Engineer: What surface does the binder cover on this PRD domain-containing protein from Enterobacterales? These are the starting sequences.

Target: MAFIRTLLEGRNITPNAVQEQMLTSHVRAMAHRSLTGEPLPEVEESLFEEISADSLEMAKAVVEQFGNLPVEEAWLLSVHFEVAKDNL

Starting minibinder: SPRSRRTIRMLTRQISFLVNKYEEVAEELENEEEEESEEERRRKRELLRNILQLIIELAFLLIRFMIQVAEAEANQ

Predicted starting complex, target first:
């Protein structure tokens, strides 16, 4: 979580308390899938075409920290970052 | 706002896709269409759980986002 806060601060994104809880829960689920090898549903890239480049870049940086997660994890995670950008 | 509407549409599309995927996998598991190993059935059950968790997660994000937007518009 500390790494994620550093990324968000660098892009002036401040999640509210609920968004932070949801993000933490999602990251725990990612860690579980990384440890167990449990499958992720097939998702189409077109479902994420509205995600901004900076949100996706942050998500890719986080997913890379695990080292063994597919790019779809970055797509799913990026939704949390994109939603947090609308707190203005 | 136009940005808020795009976000709502995106989340709605993602949820709809995942609900359809859930139904598809659940149907495969119920029908036992071919001789599947216990490992393959276990994997499908794990997949169903993960799909459901994502649906719930995205639905909660959508609901909270919509409440936030409604509150912001009421204060403007």

Analyst: It covers several target helices and the loops beside them, where nonpolar side chains mingle with histidines and acidic residues. Binder helix 1 runs past the target's Leu47, Glu50 and Asp86, while helix 2 stretches from the target's Glu38 and Pro41 across His26 and Met22 to Asn16. All structures and binding effects here come from computed models of the complex, with nothing measured.

Engineer: What does R64E, on helix 2, do?

Analyst: It is expected to enhance affinity. Arg64 rests against the target's Val18. Glutamate keeps that contact and hydrogen-bonds to the target's Asn16, taking over from binder Gln68. A shorter side chain that accepts hydrogen bonds seems to suit this amide, though contacts also shift elsewhere. The mutation is carried forward into the reference, our best design so far.

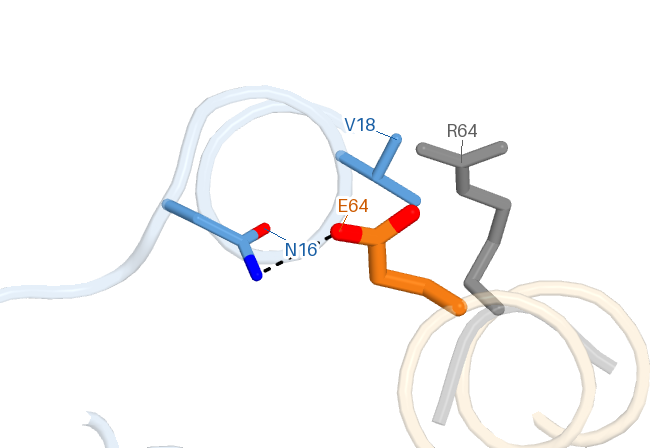
R64E beside target Asn16 and Val18, with the old side chain gray, the new one orange and target residues blue. In every panel, a dashed line is a polar contact in that particular model; the text goes by what most predictions agree on, which may be fewer bonds.

Engineer: How about R6Y/F60S, one mutation in each helix?

Analyst: Predicted binding is much weaker. Tyr6 still touches the target's Glu50 and adds hydrogen bonds to its backbone and to Glu82, but removes a positive charge from an acidic area. Ser60 offers the target's Met22 far less nonpolar surface than phenylalanine does. Either could be responsible.

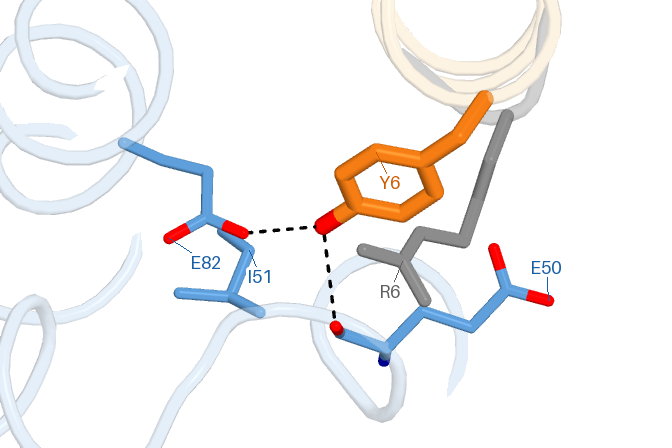
R6Y with target Glu50, Ile51 and Glu82.

Engineer: And F65Y, on helix 2?

Analyst: Computed binding is essentially unchanged. Phe65 only grazes the target's Val83 and Asp86. Tyrosine's hydroxyl allows a hydrogen bond to Asp86, but binder Arg13 loses its salt bridge to the target's Glu49, which may offset it. Phenylalanine stays.

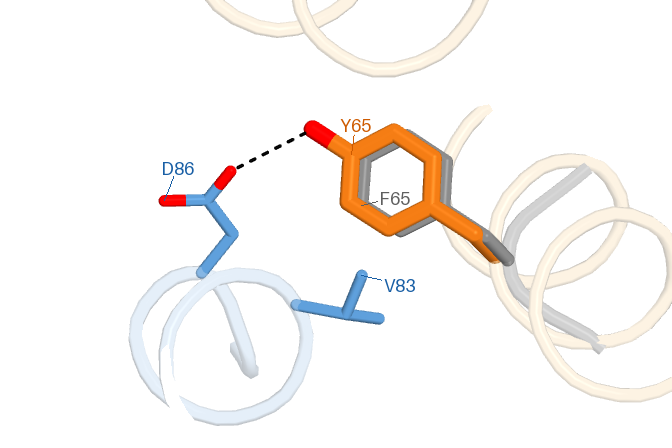
F65Y with target Val83 and Asp86.

Engineer: What happens with N50T, earlier in that helix?

Analyst: It is predicted to bind about as well. Asn50 hydrogen-bonds to the target's Arg33, Glu38 and Pro39 backbone, whereas threonine merely brushes that area. Those bonds may be worth little, since water can also satisfy polar groups. The reference keeps asparagine.

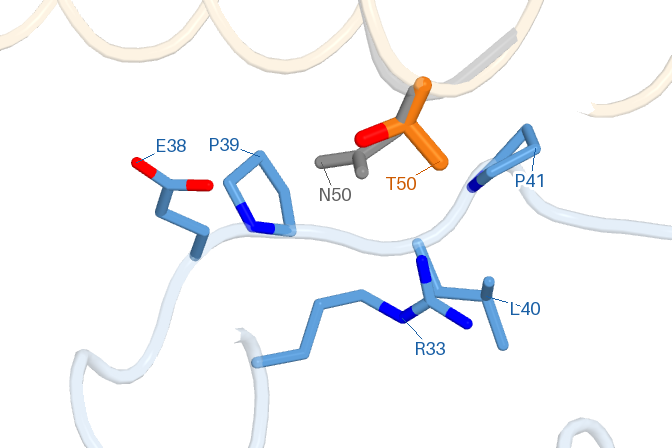
N50T with target Arg33, Glu38, Pro39, Leu40 and Pro41.

Engineer: What about F17N, on helix 1?

Analyst: The design is predicted to bind worse. The phenylalanine ring lies across the target's Glu42, Val43, Glu44 and Leu47, and the small, polar asparagine retains only Leu47. Losing that broad nonpolar cover is the likely cost.

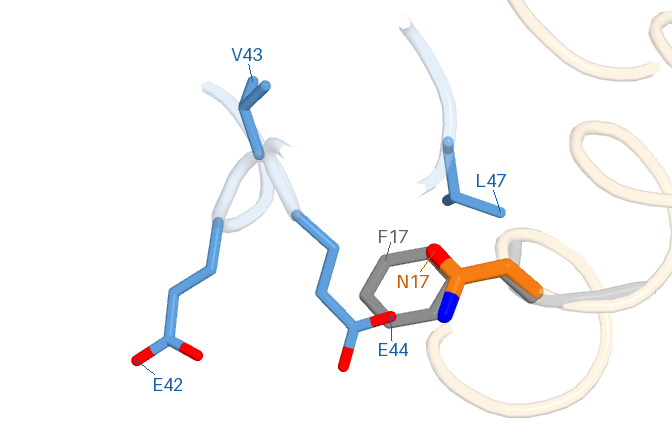
F17N with target Glu42, Val43, Glu44 and Leu47.

Engineer: How does L61M, on helix 2, fare?

Analyst: Computed binding goes down. Leu61 sits against the target's Gln19, Met22 and His80, and methionine loses Gln19. Both side chains are hydrophobic, so the branched, less flexible leucine probably has the more suitable shape.

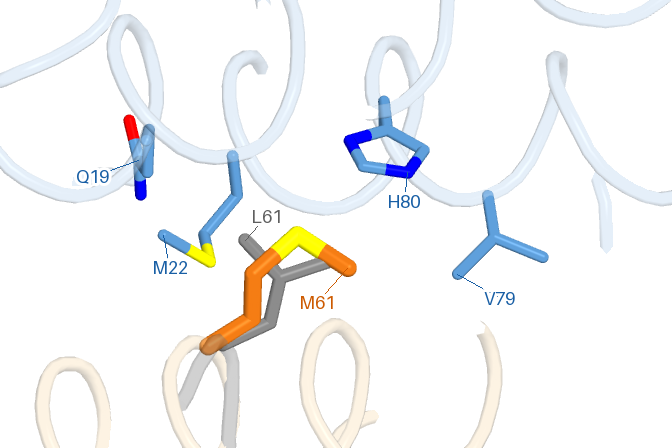
L61M with target Gln19, Met22, Val79 and His80.

Engineer: And I51T/L58N, both on helix 2?

Analyst: Predicted binding stays about level. Threonine meets the target's Pro41 as isoleucine does, and asparagine, like leucine, only skims the target's Val79. Smaller polar residues seem tolerated here, although new salt bridges from binder Arg6 to the target's Glu82 and Asp86 could mask a cost. Neither mutation is kept.

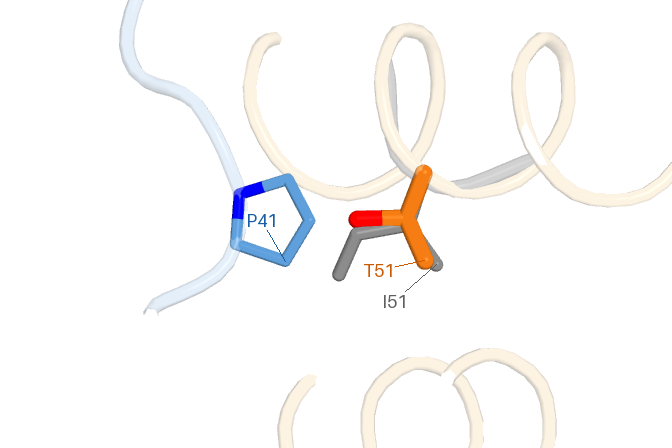
I51T with target Pro41.

Engineer: What does I51W do?

Analyst: It is expected to reduce affinity sharply. Tryptophan keeps the target's Pro41 and reaches Glu42, but the binder's Glu46 and Leu47 lose hold of the target's Pro39 and Leu40, respectively. A site that accepts isoleucine or threonine may be unable to take such a bulky ring without displacing its neighbors.

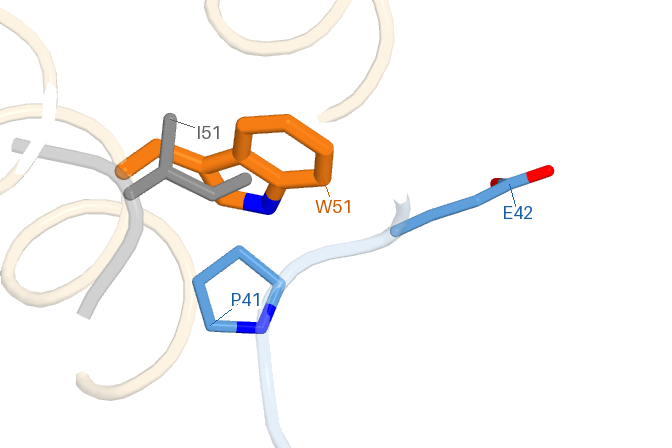
I51W with target Pro41 and Glu42.

Engineer: And Q14F, on helix 1?

Analyst: The design is predicted to bind far worse. Gln14 touches the target's Phe48 and hydrogen-bonds to its Leu47 backbone. Phenylalanine trades that bond for nonpolar contact with the target's Leu47, Phe48 and Val79, while binder Arg13 and Phe17 lose the target's Glu49 and Glu44, respectively. The rigid ring may be too large for this spot.

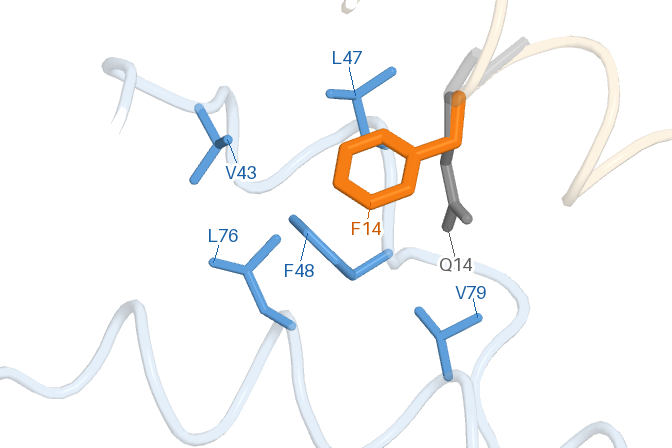
Q14F with target Val43, Leu47, Phe48, Leu76 and Val79.

Engineer: What comes of R6K/Q53W, spanning both helices?

Analyst: Predicted binding is weaker. Lysine preserves the charge and the contact with the target's Glu50. Gln53 only grazes the target's Ala29, and tryptophan finds no lasting partner. Nearby, binder Asn50 and Glu57 lose hydrogen bonds to the target's Arg33 and His26 backbone, respectively. The two mutations' effects cannot be separated.

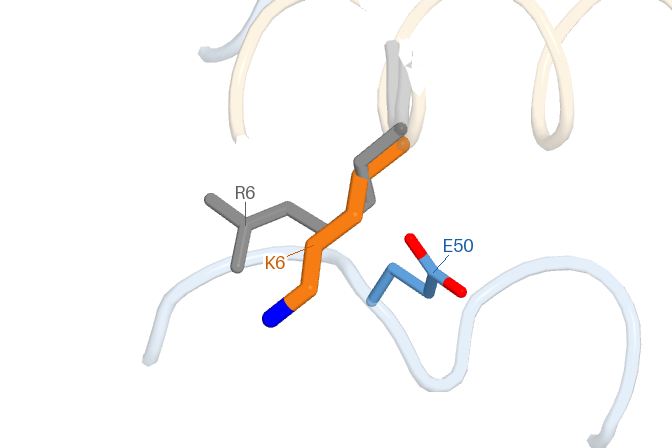
R6K with target Glu50.

Engineer: What about R43V, on helix 2?

Analyst: It is expected to leave affinity much the same. Arg43 hydrogen-bonds to the backbone of the target's Gly37, while valine just brushes Pro39. That bond may be dispensable, or new salt bridges from binder Arg6 to the target's Glu82 and Asp86 may compensate. Arg43 remains.

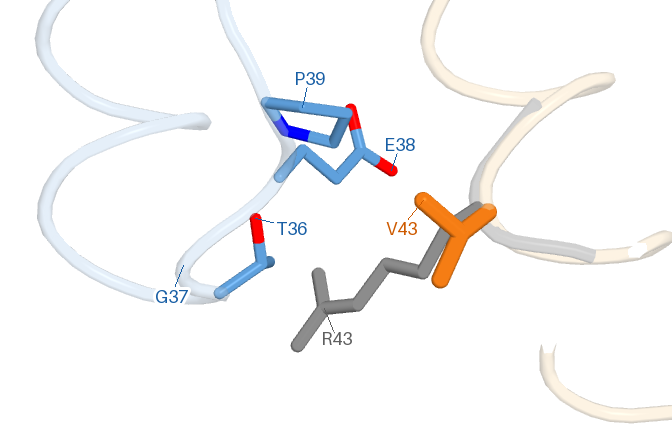
R43V with target Thr36, Gly37, Glu38 and Pro39.

Engineer: And R49Y, further along that helix?

Analyst: Computed binding goes down. Arg49 forms a salt bridge with the target's Glu38, whereas the uncharged tyrosine makes no stable contact with the target. The missing charge pair is the simplest explanation.

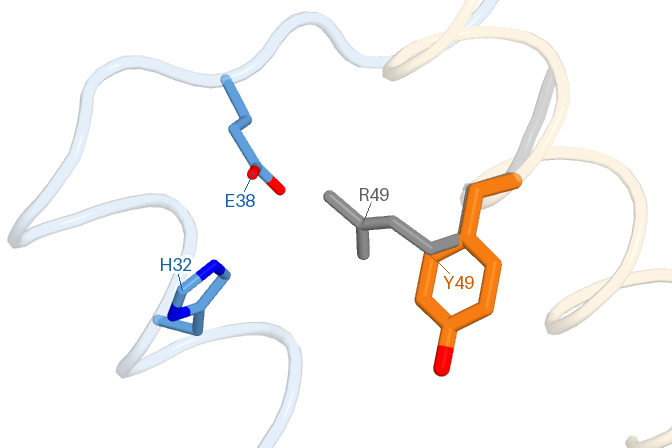
R49Y with target His32 and Glu38.

Engineer: How does E46D, also on helix 2, compare?

Analyst: Predicted binding is about the same. The shorter aspartate loses the target's Pro39, while binder Gln53 gains hydrogen bonds to the target's Ser25. Both acids sit near the target's negative Glu38, so any repulsion presumably persists. The reference is unchanged.

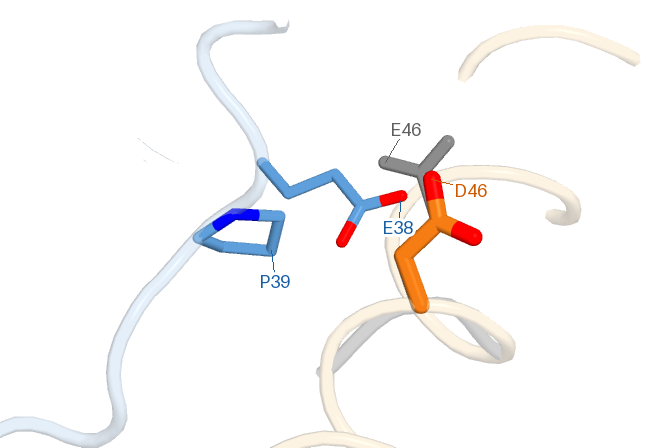
E46D with target Glu38 and Pro39.

Engineer: What does R49V do?

Analyst: It is expected to reduce affinity. Valine also gives up the salt bridge to the target's Glu38 and finds nothing in its place. With a large and a small uncharged residue both falling short, arginine's charge and reach are probably what count.

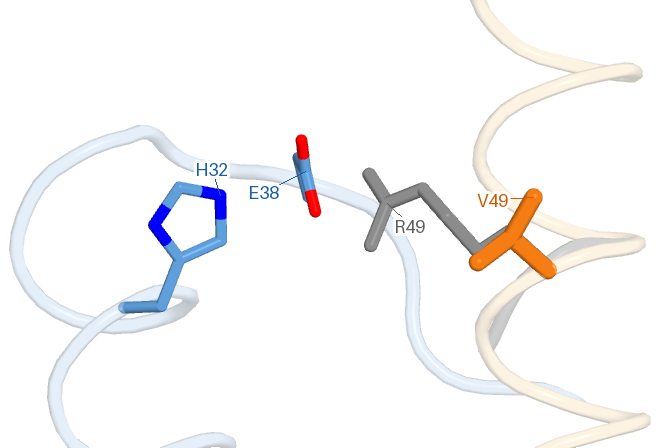
R49V with target His32 and Glu38.

Engineer: And R9K/E57Q, on helices 1 and 2?

Analyst: The pair is predicted to bind much like the reference. Arg9 only skims the target's Glu50, and lysine has no steady partner. Gln57 loses glutamate's bond to the target's His26 backbone, but still bonds to that side chain and adds Ser25 and Met22. Hydrogen bonding may matter more than charge here. Neither mutation is adopted.

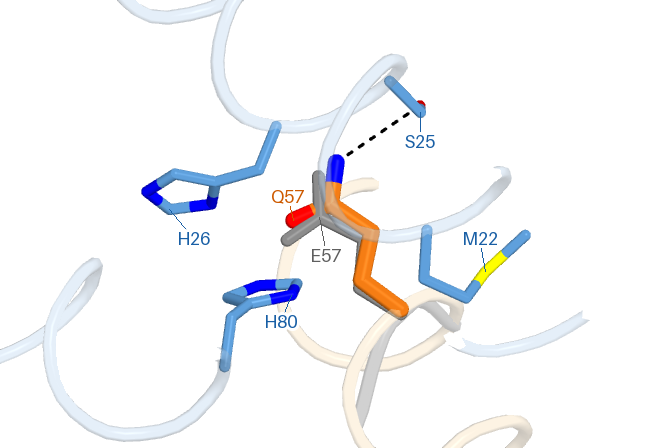
E57Q with target Met22, Ser25, His26 and His80.

Engineer: What about Q14I/L58F, again one in each helix?

Analyst: Predicted binding is stronger. Isoleucine gives up glutamine's backbone hydrogen bond and nestles against the target's Leu47 and Phe48. Phe58 lies against the target's Leu76 and Val79, where leucine only grazed Val79. Binder Arg13 also gains a salt bridge to the target's Glu50, and binder Met10 reaches Glu82.

A closer nonpolar fit is plausible, with isoleucine perhaps fitting where phenylalanine at 14 is too bulky, but neither mutation can take the credit alone. Both join R64E in the reference.

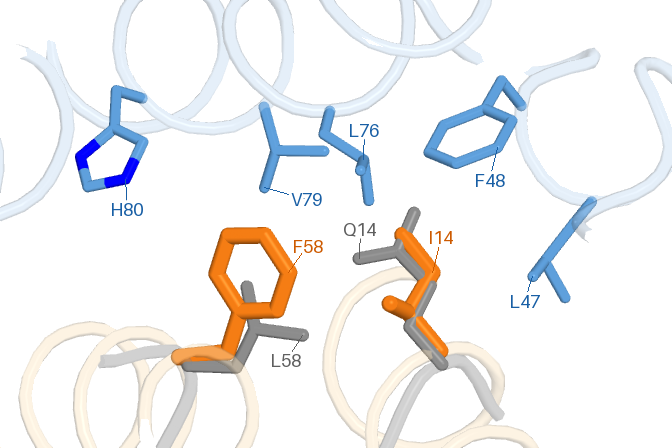
Q14I/L58F with target Leu47, Phe48, Leu76, Val79 and His80.

Engineer: From that reference, what does F58R do?

Analyst: Computed binding hardly moves. Arginine exchanges the ring's nonpolar contacts for hydrogen bonds to the target's Leu76 backbone and His80. The position apparently accepts either chemistry, so an aromatic ring seems optional. Phe58 stays.

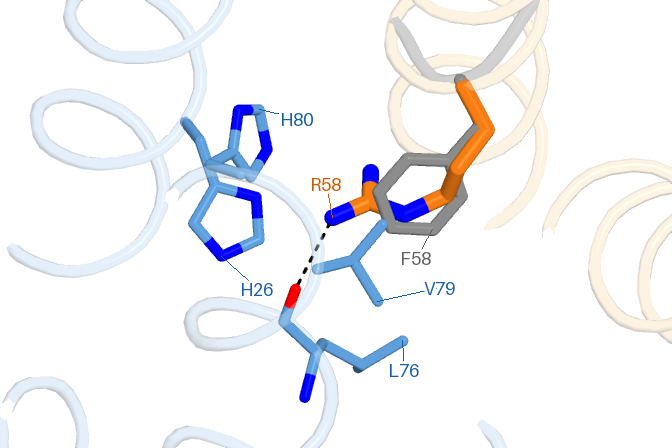
F58R with target His26, Leu76, Val79 and His80.

Engineer: And L47W/F58Y, both on helix 2?

Analyst: The design is predicted to bind much worse. The binder's Leu47 lies along the target's Pro39, Leu40 and Pro41, but tryptophan holds only Pro39. Tyr58 keeps the ring's contacts and adds a hydrogen bond to the target's Leu76 backbone. That makes a poorly fitting tryptophan the likelier cause, though this step does not isolate it.

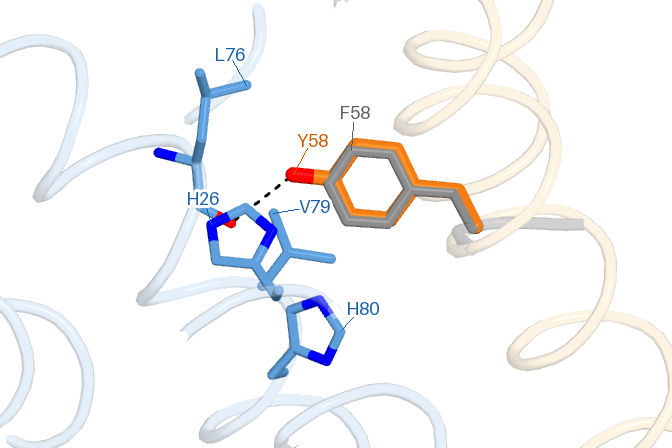
F58Y with target His26, Leu76, Val79 and His80.

Engineer: Which design comes out best overall?

Analyst: The one carrying Q14I/L58F/R64E. It is predicted to bind far better than the starting design, and its interface is modelled with confidence.

Final sequence: SPRSRRTIRMLTRIISFLVNKYEEVAEELENEEEEESEEERRRKRELLRNILQLIIEFAFLLIEFMIQVAEAEANQ

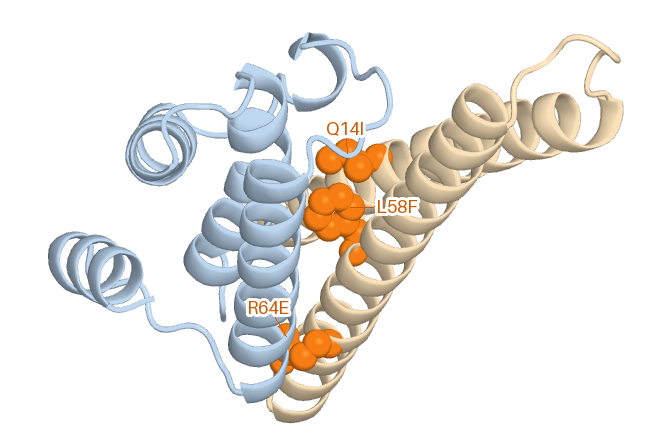
The whole final complex, with the target pale blue, the binder pale orange and side chains that differ from the start as orange spheres.

Engineer: So what does this target want from a binder?

Analyst: The predictions favor nonpolar side chains of the right size. Binder Phe17 covers the target's Val43 and Leu47, and binder Leu61 meets Met22 and His80. The binder's Leu47 and Ile51 follow the loop around the target's Pro41. Isoleucine at 14 and phenylalanine at 58 are favored as a pair, facing the target's Phe48 and Leu76 respectively, although 58 also accepts arginine.

Among polar contacts, they favor arginine at 49 opposite the target's Glu38, glutamate at 64 beside its Asn16, and a hydrogen-bonding residue at 57 against its His26. Binder positions 43, 46, 50 and 65 tolerate the replacements tried.

The predictions argue against large rings at 14 and 51, and possibly 47, as well as asparagine at 17, methionine at 61 and loss of the charge at 49. An extra hydrogen bond or contact does not guarantee stronger predicted binding, especially when neighboring residues lose their own.